User: The target is an HTH lysR-type domain-containing protein: MDTALLRHYVVVATELHLGRAAASLGVPRATLRTSLADVQRAVGAVLLERDDDEITLTEAGTMFLATARSELAVIDAANAPPKPKAGGKAKASKGKGRAPKVKGQPLPYKKRQSR

The starting design is a 94-residue minibinder: SRRERILRLAAFMARFLYQQGLISKESVARQIAEWLGGRPGISEEAAAELFVEAGDEFSRRAPARGERLRLSREELRRRFRDLWPDVRRALRAQ

Computed backbone of the complex, before any changes:
Amino acid sequence: MDTALLRHYVVVATELHLGRAAASLGVPRATLRTSLADVQRAVGAVLLERDDDEITLTEAGTMFLATARSELAVIDAANAPPKPKAGGKAKASKGKGRAPKVKGQPLPYKKRQSR
Amino acid sequence: SRRERILRLAAFMARFLYQQGLISKESVARQIAEWLGGRPGISEEAAAELFVEAGDEFSRRAPARGERLRLSREELRRRFRDLWPDVRRALRAQ
Repeated sequence: MDTALLRHYVVVATELHLGRAAASLGVPRATLRTSLADVQRAVGAVLLERDDDEITLTEAGTMFLATARSELAVIDAANAPPKPKAGGKAKASKGKGRAPKVKGQPLPYKKRQSR
Repeated sequence: SRRERILRLAAFMARFLYQQGLISKESVARQIAEWLGGRPGISEEAAAELFVEAGDEFSRRAPARGERLRLSREELRRRFRDLWPDVRRALRAQ
């Protein structure tokens, strides 16, 4: 699903107020209404109900909020720098930049090893 | 809980959305793992049965239940089997 649709949905479902969500995103209310209609059409369910600017999530809307957050987390992780490995930090002795056992090799064979 | 039921049903909704190409397989797996995260060491077979039960509940509760979202229990198990490697990876990452 379009990342913008997911982001619009998450902000609306968090703010529960169309005007505040629009202000937070820097888009017109009409843009958000279109995005919410598109999301509901794609999901095939009524996800939220609107009375003026007041938003109430349906049960399906609460379920989809969890899904939208999970998908955005996947997208954000794919765009982030690689995280360092946890647990002891073998980078000091790890085989990435250094090869502590073979000294004098002119080639960059650092990653072999230790661990 | 109500929260656990919501997580269970959301994981099933995510599976249908993945099959429609609307979200990633990794996202579905993360959501299923979040739901199953209180059960370390759960077997694939046990997890599949929980997923099938969630499918039955989702069909009864989703307001716009499209008939296209209904699958037989055997089809649900088969589709869960396809997801299981990613679910197991996500469980380990918790």

Where do they meet?

Reply: The binder lies along a helical stretch of the target from Glu59 to Val74, also reaching target Met1, Ala42, Val43 and their neighbours. All structures and binding changes here are computed from a model of the interface, not measured. Each step mutates the parent sequence, meaning the best binder so far.

User: Binder Ala62, in a loop, has no steady target contact. Is Ala62→Tyr an upgrade?

Reply: Yes, a predicted upgrade, and it joins the parent sequence. Tyr62 hydrogen-bonds to target Glu59. Its longer reach probably outweighs the packing lost elsewhere, at target Ala60 and Ala66.

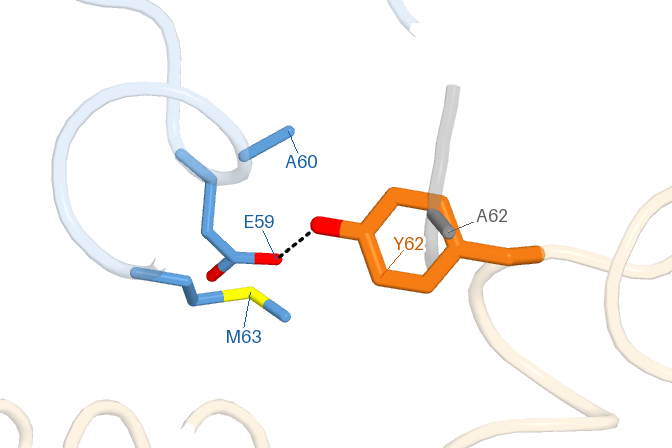
Ala62→Tyr, with the old side chain gray, the new one orange, and target Glu59, Ala60 and Met63 blue. Dashes in these pictures mark polar contacts in a single prediction; only those that persist from model to model count as bonds in the text.

User: Binder Arg65, in helix 4, hydrogen-bonds to the backbone of target Val43 and Gly44. True or false: Arg65→Leu strengthens binding.

Reply: True, predicted binding improves, and the mutation is kept. Leu65 rests against target Gly44, while binder Tyr62 gains a hydrogen bond to the backbone of target Ala60. Glycine leaves its backbone exposed, which may suit a nonpolar neighbour.

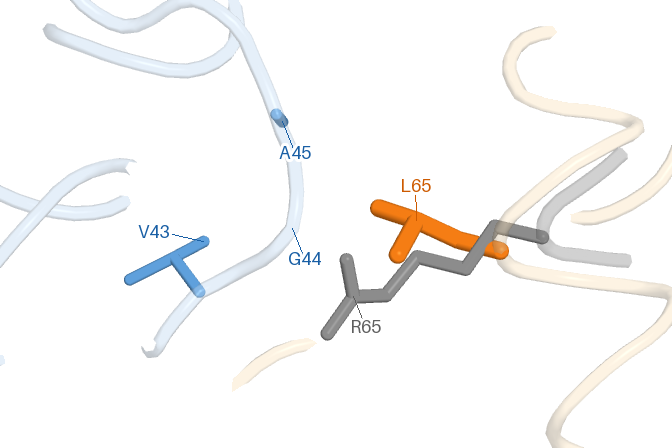
Arg65→Leu beside target Val43, Gly44 and Ala45.

User: Binder Glu26, in helix 2, touches target Val74. Which direction does affinity move with Glu26→Ser?

Reply: Nowhere in the model, so the parent sequence stands. Ser26 still touches that valine, suggesting the charge matters little, though binder Leu65 slips off target Gly44.

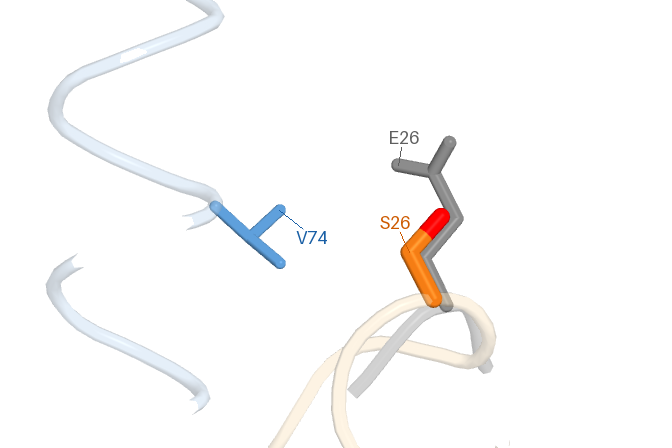
Glu26→Ser beside target Val74.

User: Binder Arg5, in helix 1, forms a salt bridge with target Glu59. Is Arg5→Pro an upgrade?

Reply: No, more of a predicted sidegrade, and it is not kept. The bridge disappears, as does binder Phe58's contact with target Met63. The bridge seems dispensable, and proline may be tolerable so early in a helix.

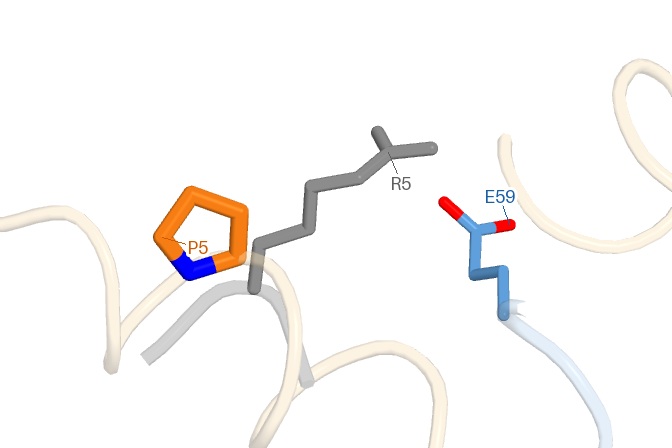
Arg5→Pro with target Glu59.

User: Binder Ser24, in a loop, hydrogen-bonds to target Glu71 through both backbone and side chain. True or false: Ser24→Asp strengthens binding.

Reply: False; predicted binding gets much weaker, so serine stays. Asp24 keeps only the backbone bond, and binder Ser27 loses some contact with target Ser70. Replacing a hydroxyl donor with a negative charge probably repels the glutamate.

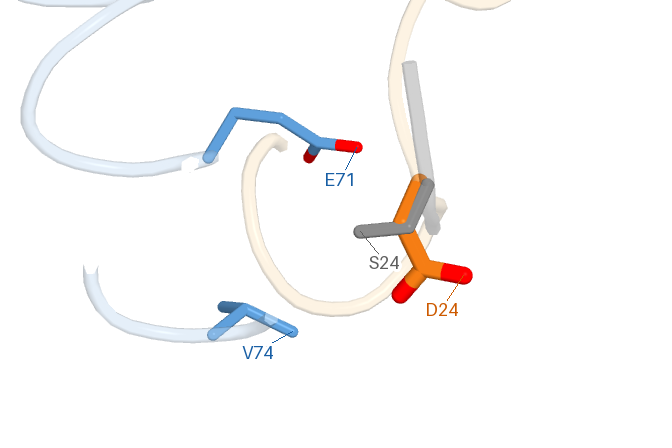
Ser24→Asp near target Glu71 and Val74.

User: Binder Gln31, in helix 2, hydrogen-bonds to target Thr67 and lies against it and Ser70. Which way does affinity move with Gln31→Thr?

Reply: Computed affinity stays put, as does the parent sequence. The shorter threonine only grazes target Ala66, Thr67 and Ser70, so glutamine's contacts apparently add little.

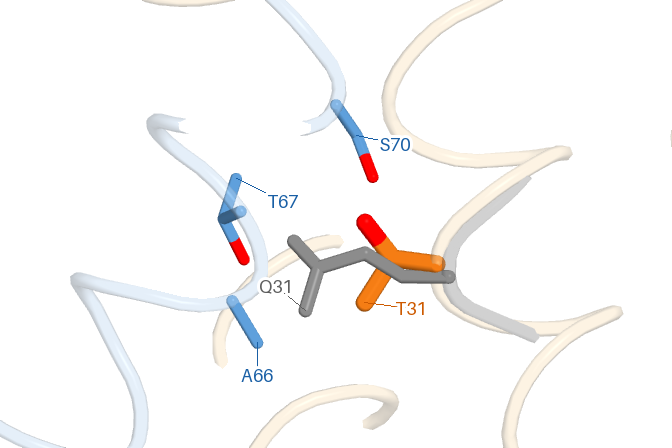
Gln31→Thr near target Ala66, Thr67 and Ser70, with the old binder overlaid on the new pose.

User: Binder Leu65 rests on target Gly44. Is Leu65→Ser an upgrade?

Reply: No, a large predicted downgrade, so leucine stays. Ser65 hydrogen-bonds to that glycine's backbone, but binder Tyr62 loses its bond to target Ala60, and binder Ser27 its packing against target Ser70. Arginine and serine both bond here and both trail leucine, suggesting nonpolar packing is worth more.

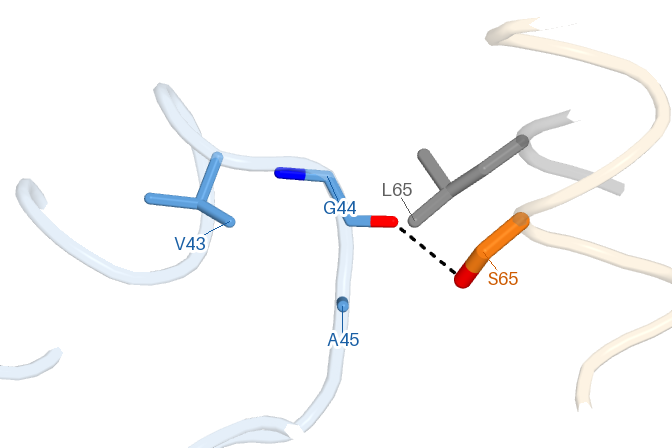
Leu65→Ser beside target Val43, Gly44 and Ala45.

User: Binder Ile6, in helix 1, sits against target Glu59 and Thr62. True or false: Ile6→Arg strengthens binding.

Reply: False; modelled binding weakens sharply, and the mutation is dropped. Arg6 merely brushes target Thr62, although binder Leu17 gains contact with target Thr67. A flexible, charged chain probably cannot replace isoleucine's compact fit.

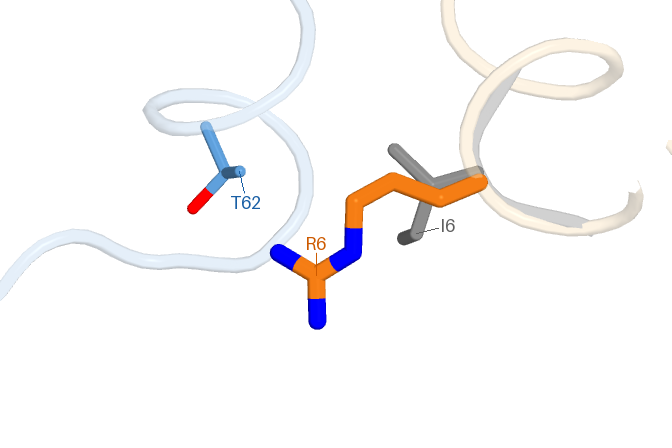
Ile6→Arg near target Thr62, with the old binder overlaid on the new pose.

User: Binder Arg30, in helix 2, leans on target Val74. Where does affinity go with Arg30→Ser?

Reply: Nowhere, by prediction, so the parent sequence is unchanged. Ser30 hardly reaches target Ser70, and binder Ser27 and Leu65 lose packing. Arginine's contact appears inessential.

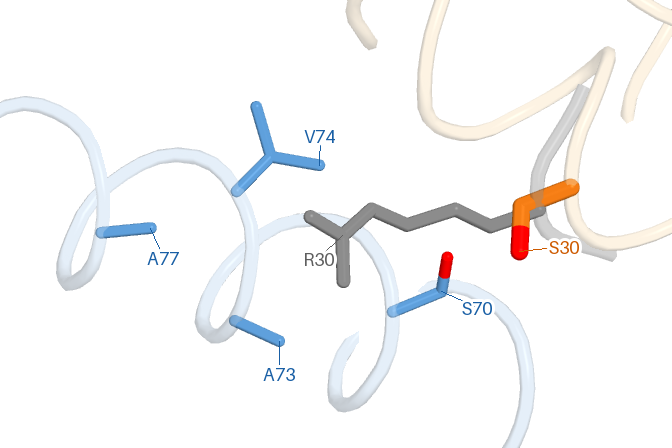
Arg30→Ser with target Ser70, Ala73, Val74 and Ala77.

User: Binder Ala14, in helix 1, grazes target Thr67, while binder Gln31 bonds to that threonine and touches target Ser70. Is Ala14→Thr/Gln31→Phe an upgrade?

Reply: No, a large predicted downgrade, and neither is kept. The model cannot place this binder reliably, so there are no new contacts to interpret. Crowding around target Thr67 is plausible, but neither mutation can be blamed alone.

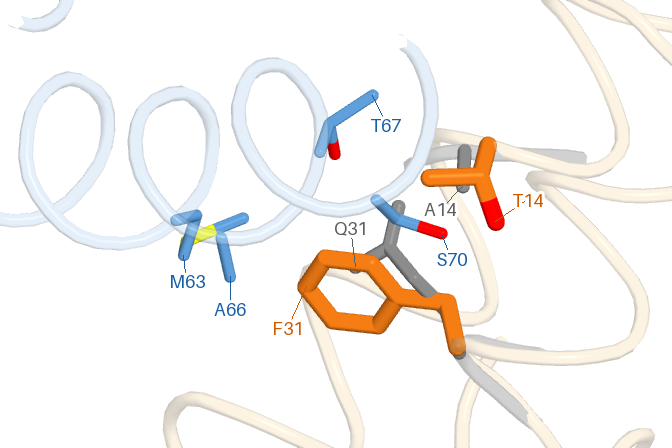
Ala14→Thr/Gln31→Phe laid onto the earlier design's pose, near target Met63, Ala66, Thr67 and Ser70.

User: Binder Ser27, in helix 2, touches and hydrogen-bonds to target Ser70 and Glu71; binder Arg30 touches target Val74. True or false: Ser27→Ala/Arg30→Leu strengthens binding.

Reply: True, computed binding improves, and both enter the parent sequence. Ala27 keeps the packing without the hydrogen bonds, Leu30 settles against target Ser70, and binder Gln31 gains a hydrogen bond to that serine. Nonpolar, helix-friendly residues may fit better here, though the credit belongs to the pair.

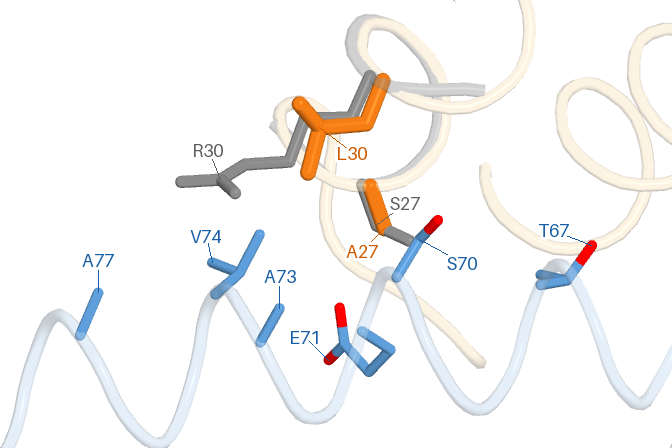
Ser27→Ala/Arg30→Leu near target Thr67, Ser70, Glu71 and Val74.

User: Binder Arg5 still pairs with target Glu59. Which direction does affinity move with Arg5→Lys?

Reply: It stays put in the prediction, and arginine remains. Lysine keeps the charge but scarcely meets the glutamate. As with proline, the bridge looks optional.

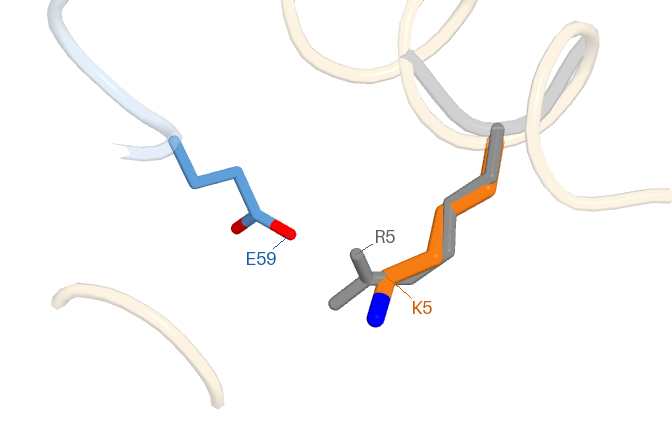
Arg5→Lys with target Glu59.

User: Binder Arg15, in helix 1, makes no lasting target contact. Is Arg15→Phe an upgrade?

Reply: Yes, a predicted upgrade, carried forward. Phe15 has no steady contact either, so any effect is probably indirect. Binder Met13 and Ala14 gain packing against target Ala60 and Thr67 respectively, perhaps because helix 1 seats better. Meanwhile, binder Gln31 loses a bond to target Thr67's backbone, and binder Phe58 leaves target Met63.

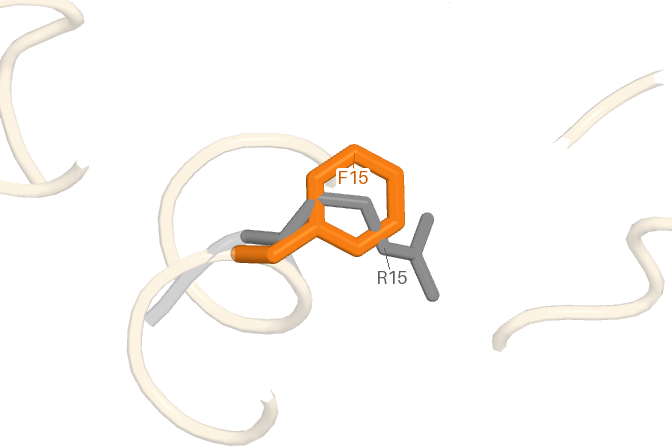
Arg15→Phe, with no target residue close enough to draw.

User: Binder Ala10, in helix 1, touches target Met63; binder Arg68, in helix 4, hydrogen-bonds to target Val43's backbone. True or false: Ala10→Ser/Arg68→Met strengthens binding.

Reply: False; predicted binding is essentially unchanged, and neither is kept. Ser10 still touches the methionine, probably because it remains small. Met68 has no steady contact, suggesting the backbone bond is expendable, although the mutations could offset each other.

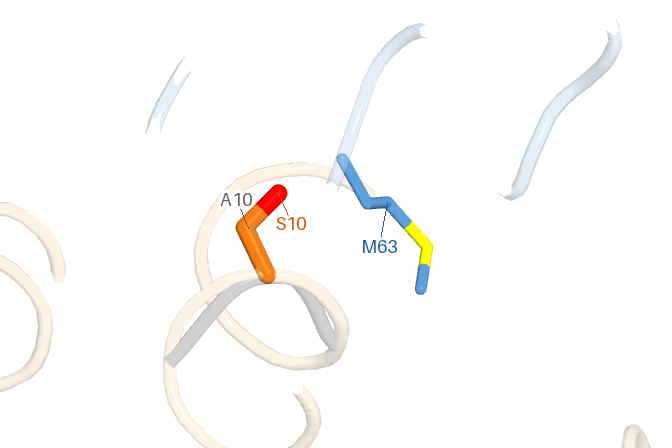
Ala10→Ser beside target Met63.

User: Binder Ala14 now nestles against target Thr67. Which way does affinity move with Ala14→Gln?

Reply: Steeply downward in the model, so alanine stays. Gln14 keeps the contact and adds a hydrogen bond, but binder Met13 loses target Ala60 and Phe64, and binder Gln31 loses target Ala66. The extra bulk probably disrupts neighbouring packing.

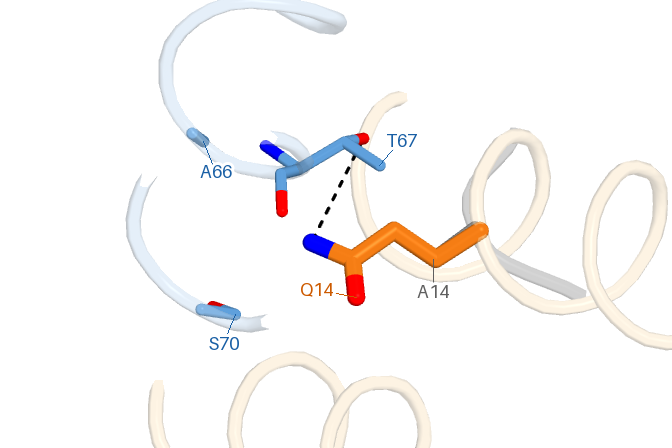
Ala14→Gln near target Ala66, Thr67 and Ser70.

User: Binder Ser24 bonds to target Glu71 through its backbone and hydroxyl. Is Ser24→Thr an upgrade?

Reply: No, a computed sidegrade, so serine remains. Thr24 preserves those bonds and adds packing against the glutamate. Set beside the aspartate step, this suggests the hydroxyl is what counts.

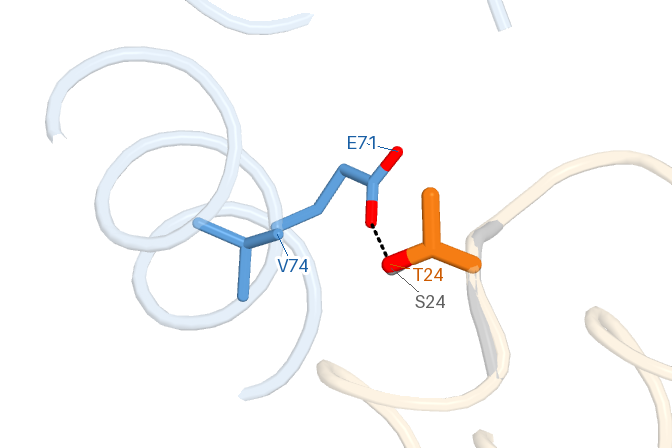
Ser24→Thr near target Glu71 and Val74.

User: Binder Met13, in helix 1, contacts target Ala60, Met63 and Phe64; binder Arg61, in helix 3, forms a salt bridge with target Glu59. True or false: Met13→Arg/Arg61→Tyr strengthens binding.

Reply: False; predicted binding gets far weaker, and both are dropped. Arg13 retains only target Met63, while Tyr61 touches and hydrogen-bonds to target Glu59. On the binder, Arg5 loses its bridge, Ala14 loses its packing, and Gln31 switches its bond from target Ser70 to Thr67. Charge in a hydrophobic patch is a likely cost, but this step isolates neither mutation.

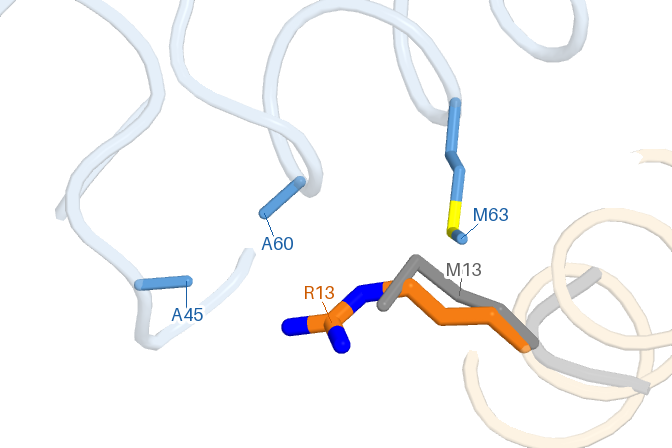
Met13→Arg near target Ala45, Ala60 and Met63, with the old binder overlaid on the new pose.

User: Binder Ile23, in a loop, lies against target Thr67 and Glu71. Where does affinity go with Ile23→Val?

Reply: Predicted affinity holds level, and isoleucine stays. Val23 keeps the same partners, and binder Leu17 gains contact with target Thr67. A smaller branched side chain seems sufficient.

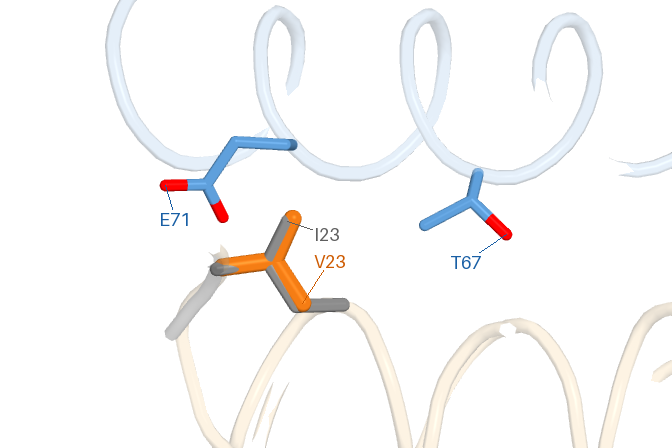
Ile23→Val beside target Thr67 and Glu71.

User: Binder Arg88, in helix 5, has no steady target contact. Is Arg88→Glu an upgrade?

Reply: No, a predicted sidegrade, and it is not kept. Glu88 also stays clear of the target, probably too distant for the charge reversal to matter.

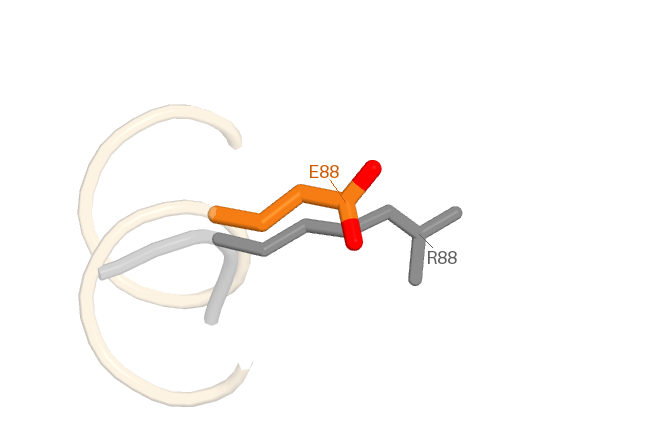
Arg88→Glu, with no target residue close enough to draw.

User: Which design comes out best?

Reply: The one carrying Arg15→Phe/Ser27→Ala/Arg30→Leu/Ala62→Tyr/Arg65→Leu. It is predicted to bind far better than the start, with a confidently modelled interface.

Its sequence is: SRRERILRLAAFMAFFLYQQGLISKEAVALQIAEWLGGRPGISEEAAAELFVEAGDEFSRRYPALGERLRLSREELRRRFRDLWPDVRRALRAQ

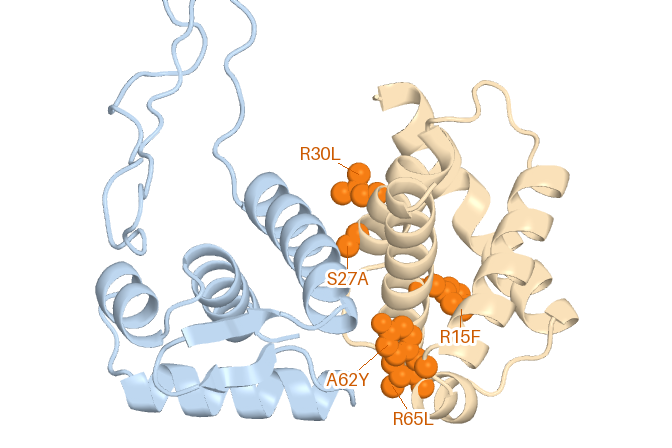
The final complex, with the target pale blue, the binder pale orange, and side chains that differ from the start as orange spheres.

User: What does this target want from a binder?

Reply: The predictions favor a nonpolar face on binder helix 1, with Leu9, Ala10, Met13 and Leu17 covering the patch around target Met63 and Phe64. Alongside it, they favor isoleucine at binder position 6, a small residue at 14 facing target Thr67, and phenylalanine at 15, apparently as indirect support.

Around that core, they favor a hydroxyl at binder position 24 for target Glu71, tyrosine at 62 for target Glu59 and Ala60, leucine at 65 against target Gly44, and alanine at 27 together with leucine at 30 over target Ser70. Binder positions 5, 23, 26 and 88 tolerate the substitutions tried.

They disfavor aspartate at binder position 24, arginine at 6, glutamine's bulk at 14 and polar residues at 65, as well as the pairs Ala14→Thr/Gln31→Phe and Met13→Arg/Arg61→Tyr. On this surface, the predictions generally favor preserving snug packing over gaining a hydrogen bond at its expense.